# Designing a minibinder against steroid delta-isomerase

The target was steroid delta-isomerase, an enzyme that moves a double bond within a steroid. The site lay across target helices carrying acidic, basic and nonpolar side chains, together with nearby loops and a strand bearing a tryptophan.

Target sequence: MIDETVRKEVALEYCRRVNAGNLPSLLRLFAVDVRFEDPVGTPPVIGRTALGAHFARVLAGRAEELPGRPIPAQDGLHVAVPIVATMDYVPVGHDLAAAGLVTPPSEPERGRLRFDLLAVMRLDHEWLISGMRVFWGKSDVSVQM

The starting binder, 63 residues long: MMKKYFTKEALDYLYKNPKVLKEMLKKFLKGDAKIDLDDEEGYKKLGKELQEEILKKIEEDKQ

Structure prediction before any mutation:
């Protein structure tokens, strides 16, 4: 059982570390054996090493995470946080466009993606993120110029 | 993470005092973000400082 105060603060710290752009400090929030799904429905990323490669790409895209109010679960393990996430359109936006999720902007190198998403995190007994599932669908992703 | 640097007395106090828990956790996370993972002395110093702060708060509550 993990106090809801701890779960809320770790969720907010995740956003702060993404915004700071410091990959080593961001990865320290995750368990060695973390299971990460973004979005849920795609193959999970397993383990801190593979997650490092994933977040390296996210941070290279100048990702920003604006959190809403975290909501803890009654299971002593989970916390959900709504996030407005943004990042450069290139290169991720090309994959999304190929999947029919967005329309490419007129100037892709200047475009940004916006995700209105929900992140659900599970903590382990060391207060590290051992599971993270990110929810967004076609209606929740957009292109901004 | 943070827990290994605190005595049982300090942890018991934190669980009874959520505002202090939040304060200490924020301080620990701020330091953790800046300390290299293999800097054992940096983490021990951070942990010791927070442990001493918690014990001071416990003593103040007795007065």
């Amino acid at each position: 059982m993990i106090d809801e105060t701890v779960r809320k603060e770790v969720a907010l710290e995740y956003c702060r570390r993404v915004n700071a752009g410091n990959l080593p400090s961001l990865l320290r929030l995750f368990a060695v054996d973390v299971r990460f799904e973004d979005p849920v429905g795609t193959p999970p990323v397993i383990g801190r090493t593979a997650l490092g490669a994933h977040f390296a790409r996210v941070l290279a895209g100048r990702a920003e995470e604006l959190p809403g109010r975290p909501i803890p679960a009654q299971d002593g393990l989970h916390v959900a946080v709504p996030i407005v996430a943004t990042m450069d359109y290139v290169p991720v936006g090309h994959d999304l466009a190929a999947a029919g999720l967005v329309t490419p902007p007129s100037e892709p190198e200047r475009g940004r993606l916006r995700f209105d998403l929900l992140a659900v995190m599970r903590l382990d007994h060391e207060w590290l993120i051992s599971g993270m599932r990110v929810f967004w669908g076609k209606s929740d992703v957009s292109v901004q110029m | 993470m943070m827990k290994k640097y605190f005595t049982k007395e300090a942890l018991d106090y934190l669980y009874k005092n959520p505002k202090v828990l939040k304060e200490m956790l924020k301080k620990f996370l701020k330091g953790d973000a800046k300390i290299d993972l293999d800097d054992e002395e940096g983490y021990k110093k951070l942990g010791k400082e927070l442990q001493e702060e918690i014990l001071k708060k416990i003593e103040e509550d007795k007065q």

Nothing here was measured at the bench; structures and binding outcomes alike were predictions. A script chose the substitutions and made each mutant from the best design so far, which we'll call the parent.

At the start, the binder's second helix ran past target D3, T5, V6, E9 and E13. Its far end and the following loop met target R17 and R28, while the binder's N-terminus lay against target H125, E126 and W127.

## The second helix and the N-terminal loop

We began with Y15E, L25V and D32E. Should these be made together, the prediction ran, recognition of the target would deteriorate. The longer binder E32 paired with target R28 as well as R17, but the shorter V25 no longer reached target V6. Binder position 15 lost its faint touch on target W127, and binder K3 lost its hydrogen bond to the target H125 backbone. No single substitution could be blamed.

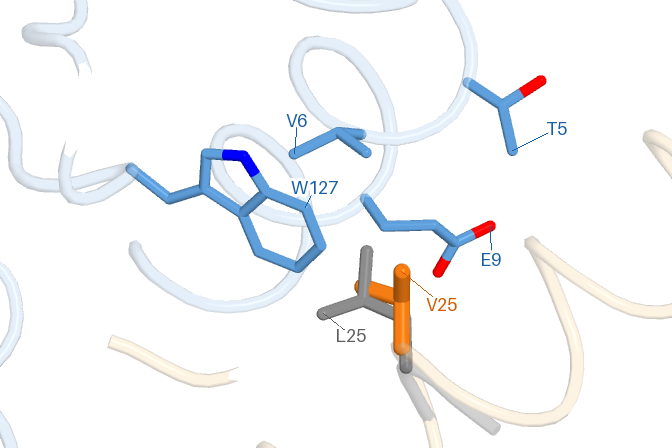
L25V is shown with the old side chain in gray, the new one in orange, and target T5, V6, E9 and W127 in blue. Dashes in these pictures mark polar contacts in a single prediction; the text follows the consensus of the predictions, so the two can differ.

Relative to the parent, K3R with D32E weakened the predicted association. Binder K3 had rested against target W127, and D32 had formed a salt bridge with target R17. The mutant could not be placed reliably, so what became of those contacts was unknown.

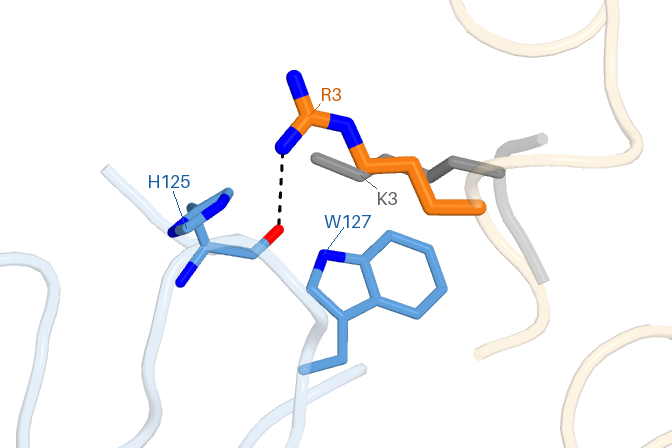
K3R is shown with target H125 and W127.

Put simply, L25V with D32E made the binder stick less tightly in the model. Binder E32 again bridged target R17 and R28. Binder V25 kept target E9, now also touched by binder L29, but let go of target V6 and W127. The lost nonpolar contact may have mattered in this parent, though the pair did not isolate it.

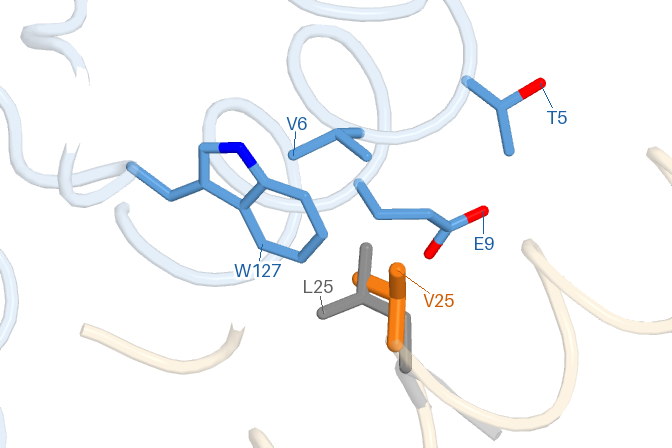
L25V appears beside target T5, V6, E9 and W127.

Should K3R, Y15E and Q51N be combined, recognition was expected to deteriorate sharply. Binder K3 and, marginally, Y15 had touched target W127, whereas Q51 in the third helix had no lasting contact. No dependable complex emerged to explain the drop.

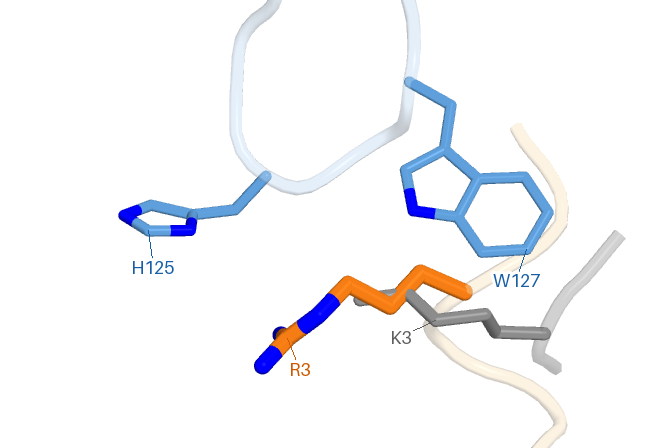
K3R appears beside target H125 and W127.

Relative to the parent, K3R, G31A and I35L strengthened the computed association, and this mutant became the new parent. Binder R3 stayed against target W127 without the hydrogen bond to H125, L35 kept the backbone hydrogen bond to target R28, and binder Y15 settled against target D3. Binder position 31 stayed off the interface. Alanine favors a helix more than glycine does, so it may have steadied the second helix, but the credit belonged to the group.

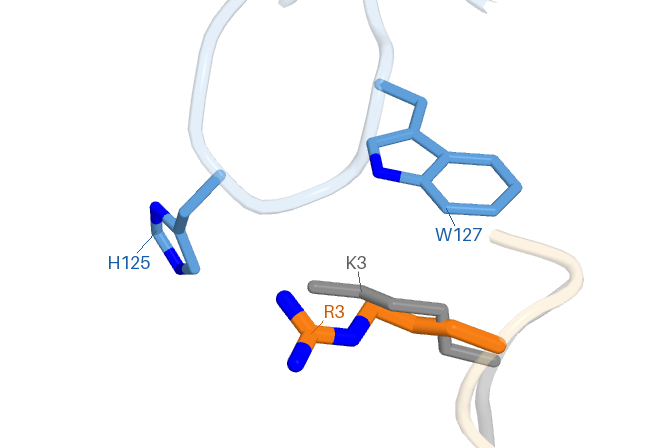
Target H125 and W127 are drawn around K3R.

## The target's arginines and the binder's first helix

In plain terms, Y15E, D32E and D36E loosened the predicted grip. Binder E32 added a salt bridge to target R28, which binder E36 now grazed and Y43 hydrogen-bonded. In the first helix, however, E15 lost the tyrosine's contact with target D3. A richer network around the arginine was apparently not enough to compensate.

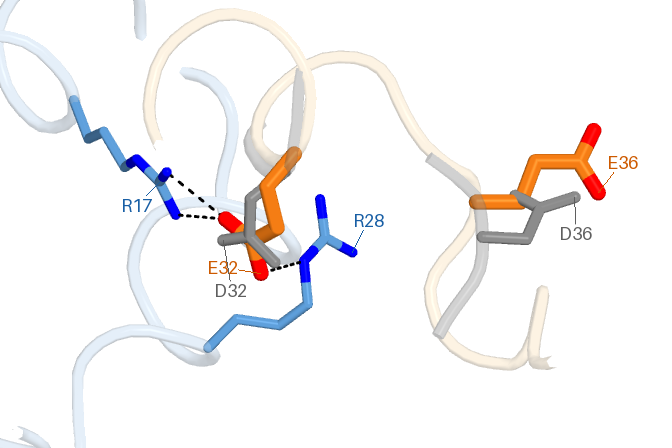
D32E and D36E are shown with target R17 and R28.

Were T7S and Y15E to be made, recognition was predicted to deteriorate. Binder position 7, in a loop, had no stable target contact with either side chain. Position 15 again parted from target D3, while binder L21 lost target T5 and A33 lost its backbone hydrogen bond to target R28. The changes thus spread beyond the substituted residues.

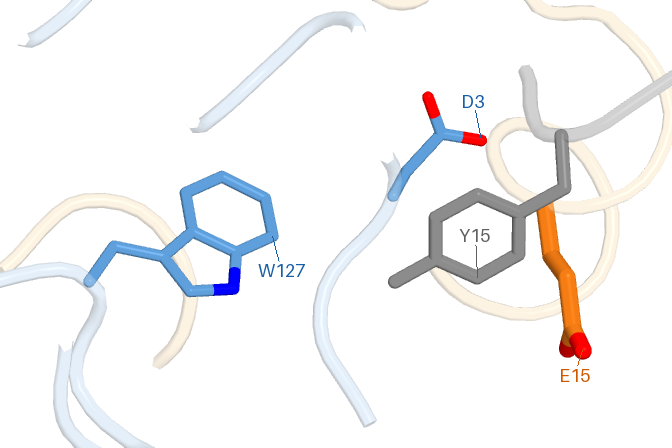
Y15E is shown with target D3 and W127.

Compared with the parent, R3F, K27I and D32E greatly weakened the modelled association. Phenylalanine replaced the binder arginine lying against target W127, and isoleucine replaced a lysine with no regular target partner. Removing positive charge near a partly acidic site might have hurt, but the mutant's position was too uncertain to tell.

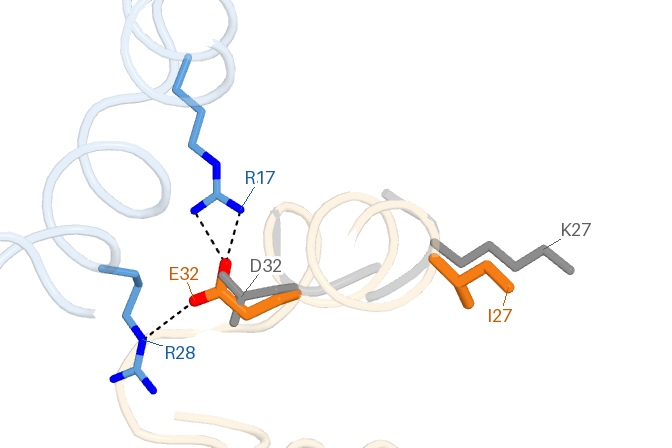
D32E and K27I are shown with target R17 and R28.

Put simply, A10L with D32E made the binder stick more tightly in the prediction, and both were carried forward. Where binder D32 had formed a salt bridge only with target R17, glutamate, a methylene longer, also paired with R28. Binder L10 made no sustained target contact, yet F6 and L11 now met target W127, and R3 met target E126. In exchange, binder M1 lost its backbone pairing with target E126, L21 left target D3, and K22 lost its salt bridge to target E9.

Notice that D32E had until then appeared only in mutants that fared worse. Perhaps leucine adjusted how the first helix sat, but neither substitution was tried alone.

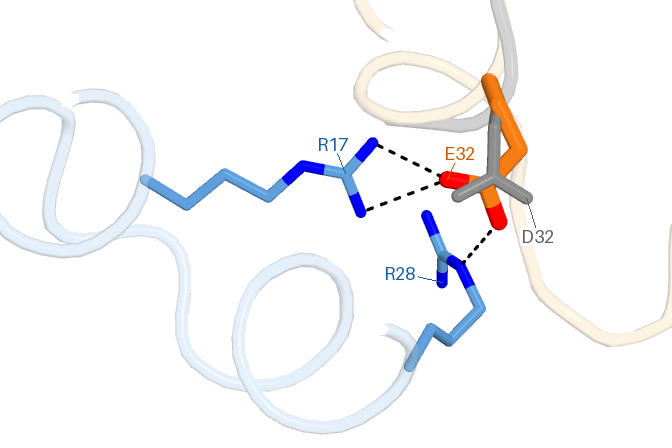
D32E appears beside target R17 and R28.

Should Y15E be made by itself, the model said, recognition would deteriorate severely. Binder position 15 lost target D3, R3 lost target E126, and F6 lost target W127, although L21 and K22 picked up target D3 and T5 respectively. Here the substitution was isolated. Trading an aromatic ring for a carboxylate near an aspartate plausibly replaced packing with repulsion, which fitted every mutant containing Y15E.

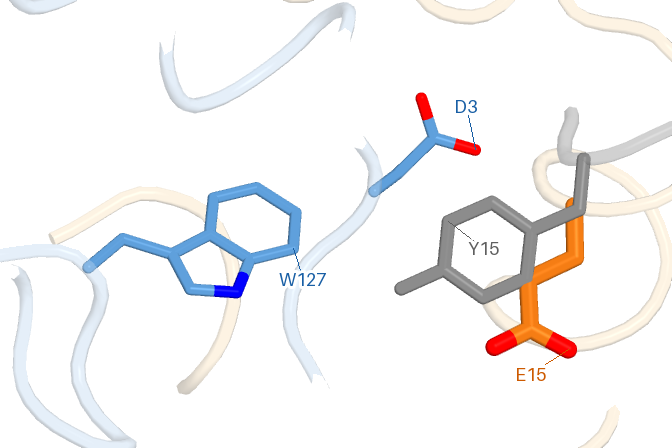
Target D3 and W127 are drawn around Y15E.

## The edges and center of the interface

Relative to the parent, M1Y with A33H weakened the predicted association by a wide margin. Binder M1 had only brushed target R28, E126 and L128, while A33 sat against target R17. Histidine may have been too bulky for the alanine's place, but there was no trustworthy arrangement in which to check.

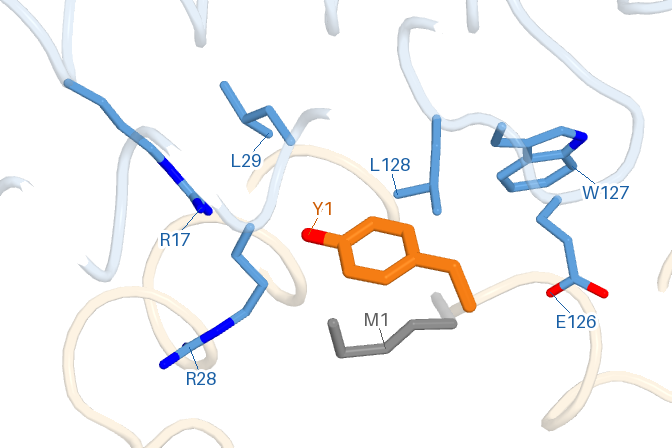
M1Y is shown with target R17, R28, L29, E126, W127 and L128.

Simply stated, L29S, L37E and Y43R made the computed hold far looser. In the parent, binder L29 lay against target E13, L37 lay against target R28, and Y43 hydrogen-bonded to that same arginine. The mutant had no well-defined binding mode. Making both leucines polar probably cost packing, and the new arginine could have repelled target R28.

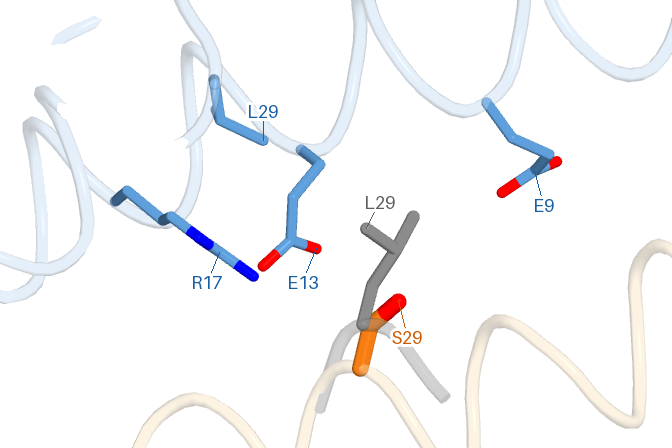
L29S, with the mutant laid onto the earlier design's pose, is shown with target E9, E13, R17 and L29.

Should L25V be made alone, recognition was predicted to improve, and this mutant took over as parent. Binder L25 had touched target T5, V6, E9 and W127, whereas valine touched only E9. Around it, binder L21 gained target D3, K22 gained target T5, and binder L29 gained target V10, while K26 left target E9.

The smaller side chain may have let its neighbors settle closer. Remember, though, that L25V with D32E had fared worse in the starting design, so the benefit seemed to depend on the other substitutions acquired since.

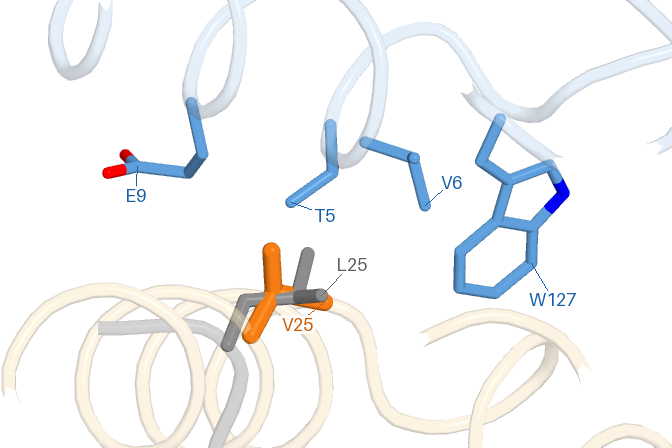
Target T5, V6, E9 and W127 are drawn around L25V.

## The charged and nonpolar patches

Against this parent, R3K, E32S and L37P greatly weakened the expected association. Binder K3 did not maintain the arginine's contacts with target E126 and W127. Binder S32 offered target R17 a hydrogen bond in place of the salt bridges, and P37 merely skimmed target R28 and R48, where leucine had rested on P24 and R28. Binder F6 and L11 also left target W127, although V25 reached it. Both ends of the interface had been disturbed at once.

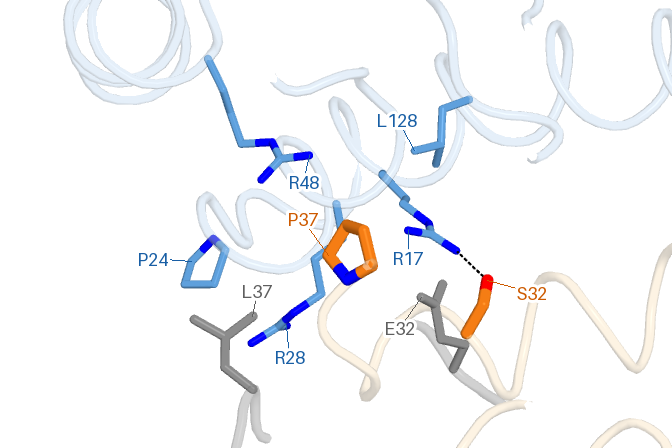
E32S and L37P are shown with target R17, P24, R28, R48 and L128.

Put simply, M2I with L29I made the binder stick far less tightly in the model. Binder M2 had leaned on target W127, and binder L29 on target V10 and E13. Isoleucine is also nonpolar but branches nearer the backbone, so shape may have mattered. Without a credible placement for the mutant, that remained a guess.

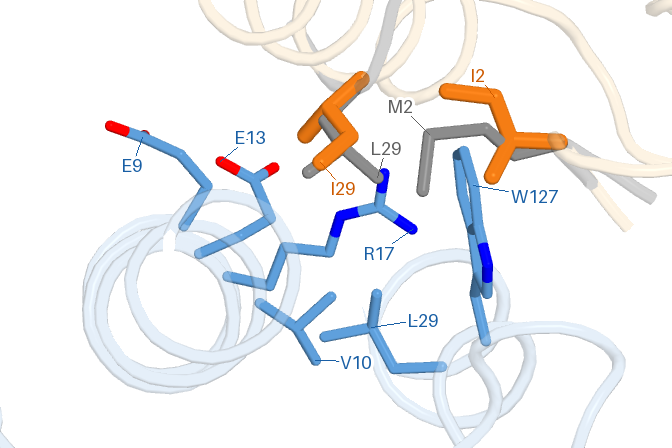
L29I and M2I are shown with target E9, V10, E13, R17, L29 and W127.

Were E32Q to be made alone, recognition was expected to deteriorate steeply. Binder Q32 hydrogen-bonded to target R17 and the R28 backbone, but the salt bridges were gone. Farther away, binder R3 lost target E126 and W127, and F6 lost W127 too, while V25 gained target V6 and W127. Because glutamine is nearly the size of glutamate, this pointed to the negative charge as the important feature.

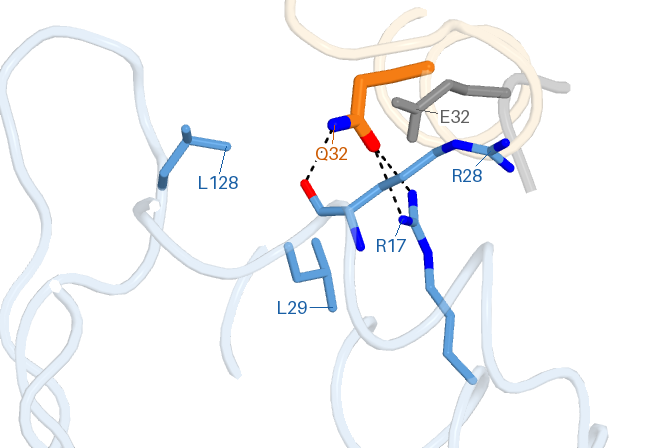
E32Q is shown with target R17, R28, L29 and L128.

Relative to the parent, L11T with L21V left the predicted association much weaker. Binder T11 lost the leucine's contact with target W127, and V21 kept target T5 but lost D3 and V6. Binder R3 and Y15 also came away from the target. Binder V25 and F28 moved against target W127, apparently without making up for what the longer leucines had supplied.

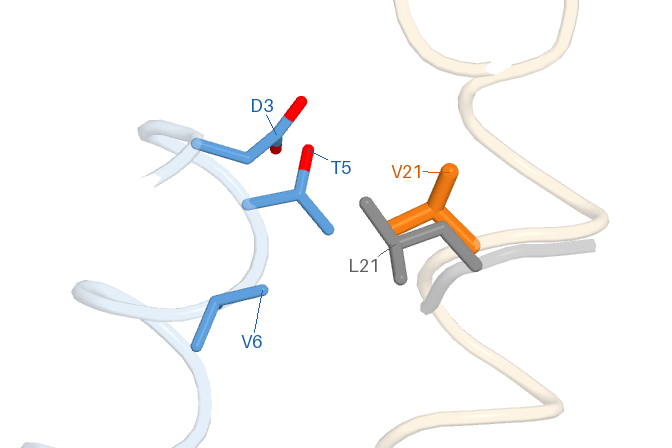
L21V is shown with target D3, T5 and V6.

In plain terms, E32W with A33Q made the predicted grip far looser. Tryptophan removed the binder's charge facing target R17 and R28, and glutamine enlarged the small residue beside target R17. Lost attraction and crowding were both plausible, though the complex was too uncertain to show either.

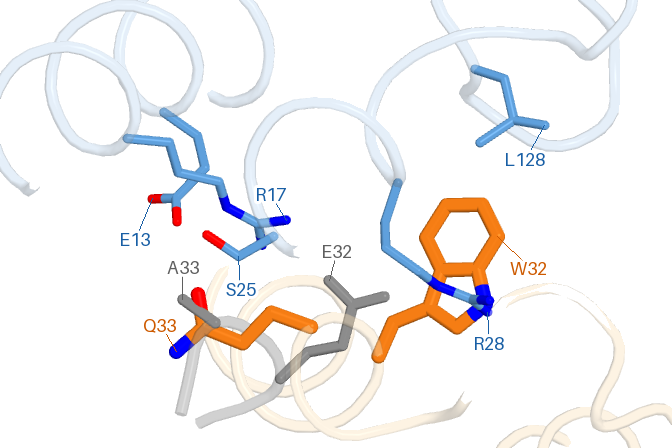
A33Q and E32W are shown with target E13, R17, S25, R28 and L128.

## The whole interface

The best design overall carried K3R, A10L, L25V, G31A, D32E and I35L. It was predicted to bind far better than the start, and its interface was modelled with confidence.

Final sequence: MMRKYFTKELLDYLYKNPKVLKEMVKKFLKAEAKLDLDDEEGYKKLGKELQEEILKKIEEDKQ

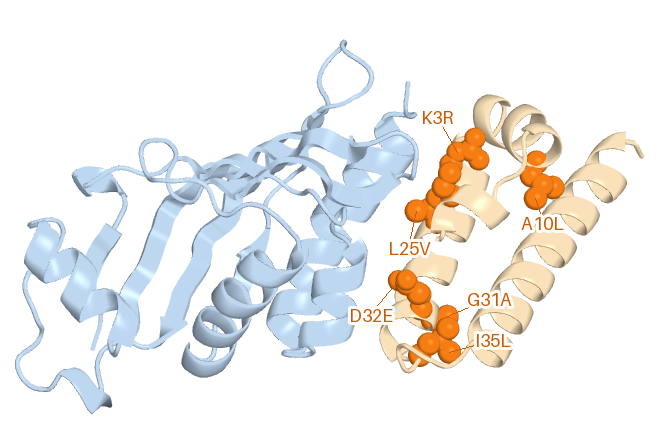
The final complex is shown with the target in pale blue, the binder in pale orange, and side chains that differ from the start as orange spheres.

So what did this target want? At target R17 and R28, the predictions favored a negative charge at binder position 32, with glutamate able to reach both. Around it they favored keeping a small A33, a nonpolar L37 and a hydrogen-bonding Y43, although those were only changed in groups.

Along the target helix, they favored leucines at binder positions 21 and 29, and valine at 25 once the other substitutions were present. Target D3 was best met by binder Y15, and target W127 by the nonpolar surfaces of binder M2, F6 and L11, with the long side chain of R3 alongside.

The clearest things to avoid were glutamate at binder position 15 and a neutral residue at 32. More tentatively, the predictions argued against bulk at 33 and against shorter, polar or differently branched replacements for the leucines at 11, 21, 29 and 37.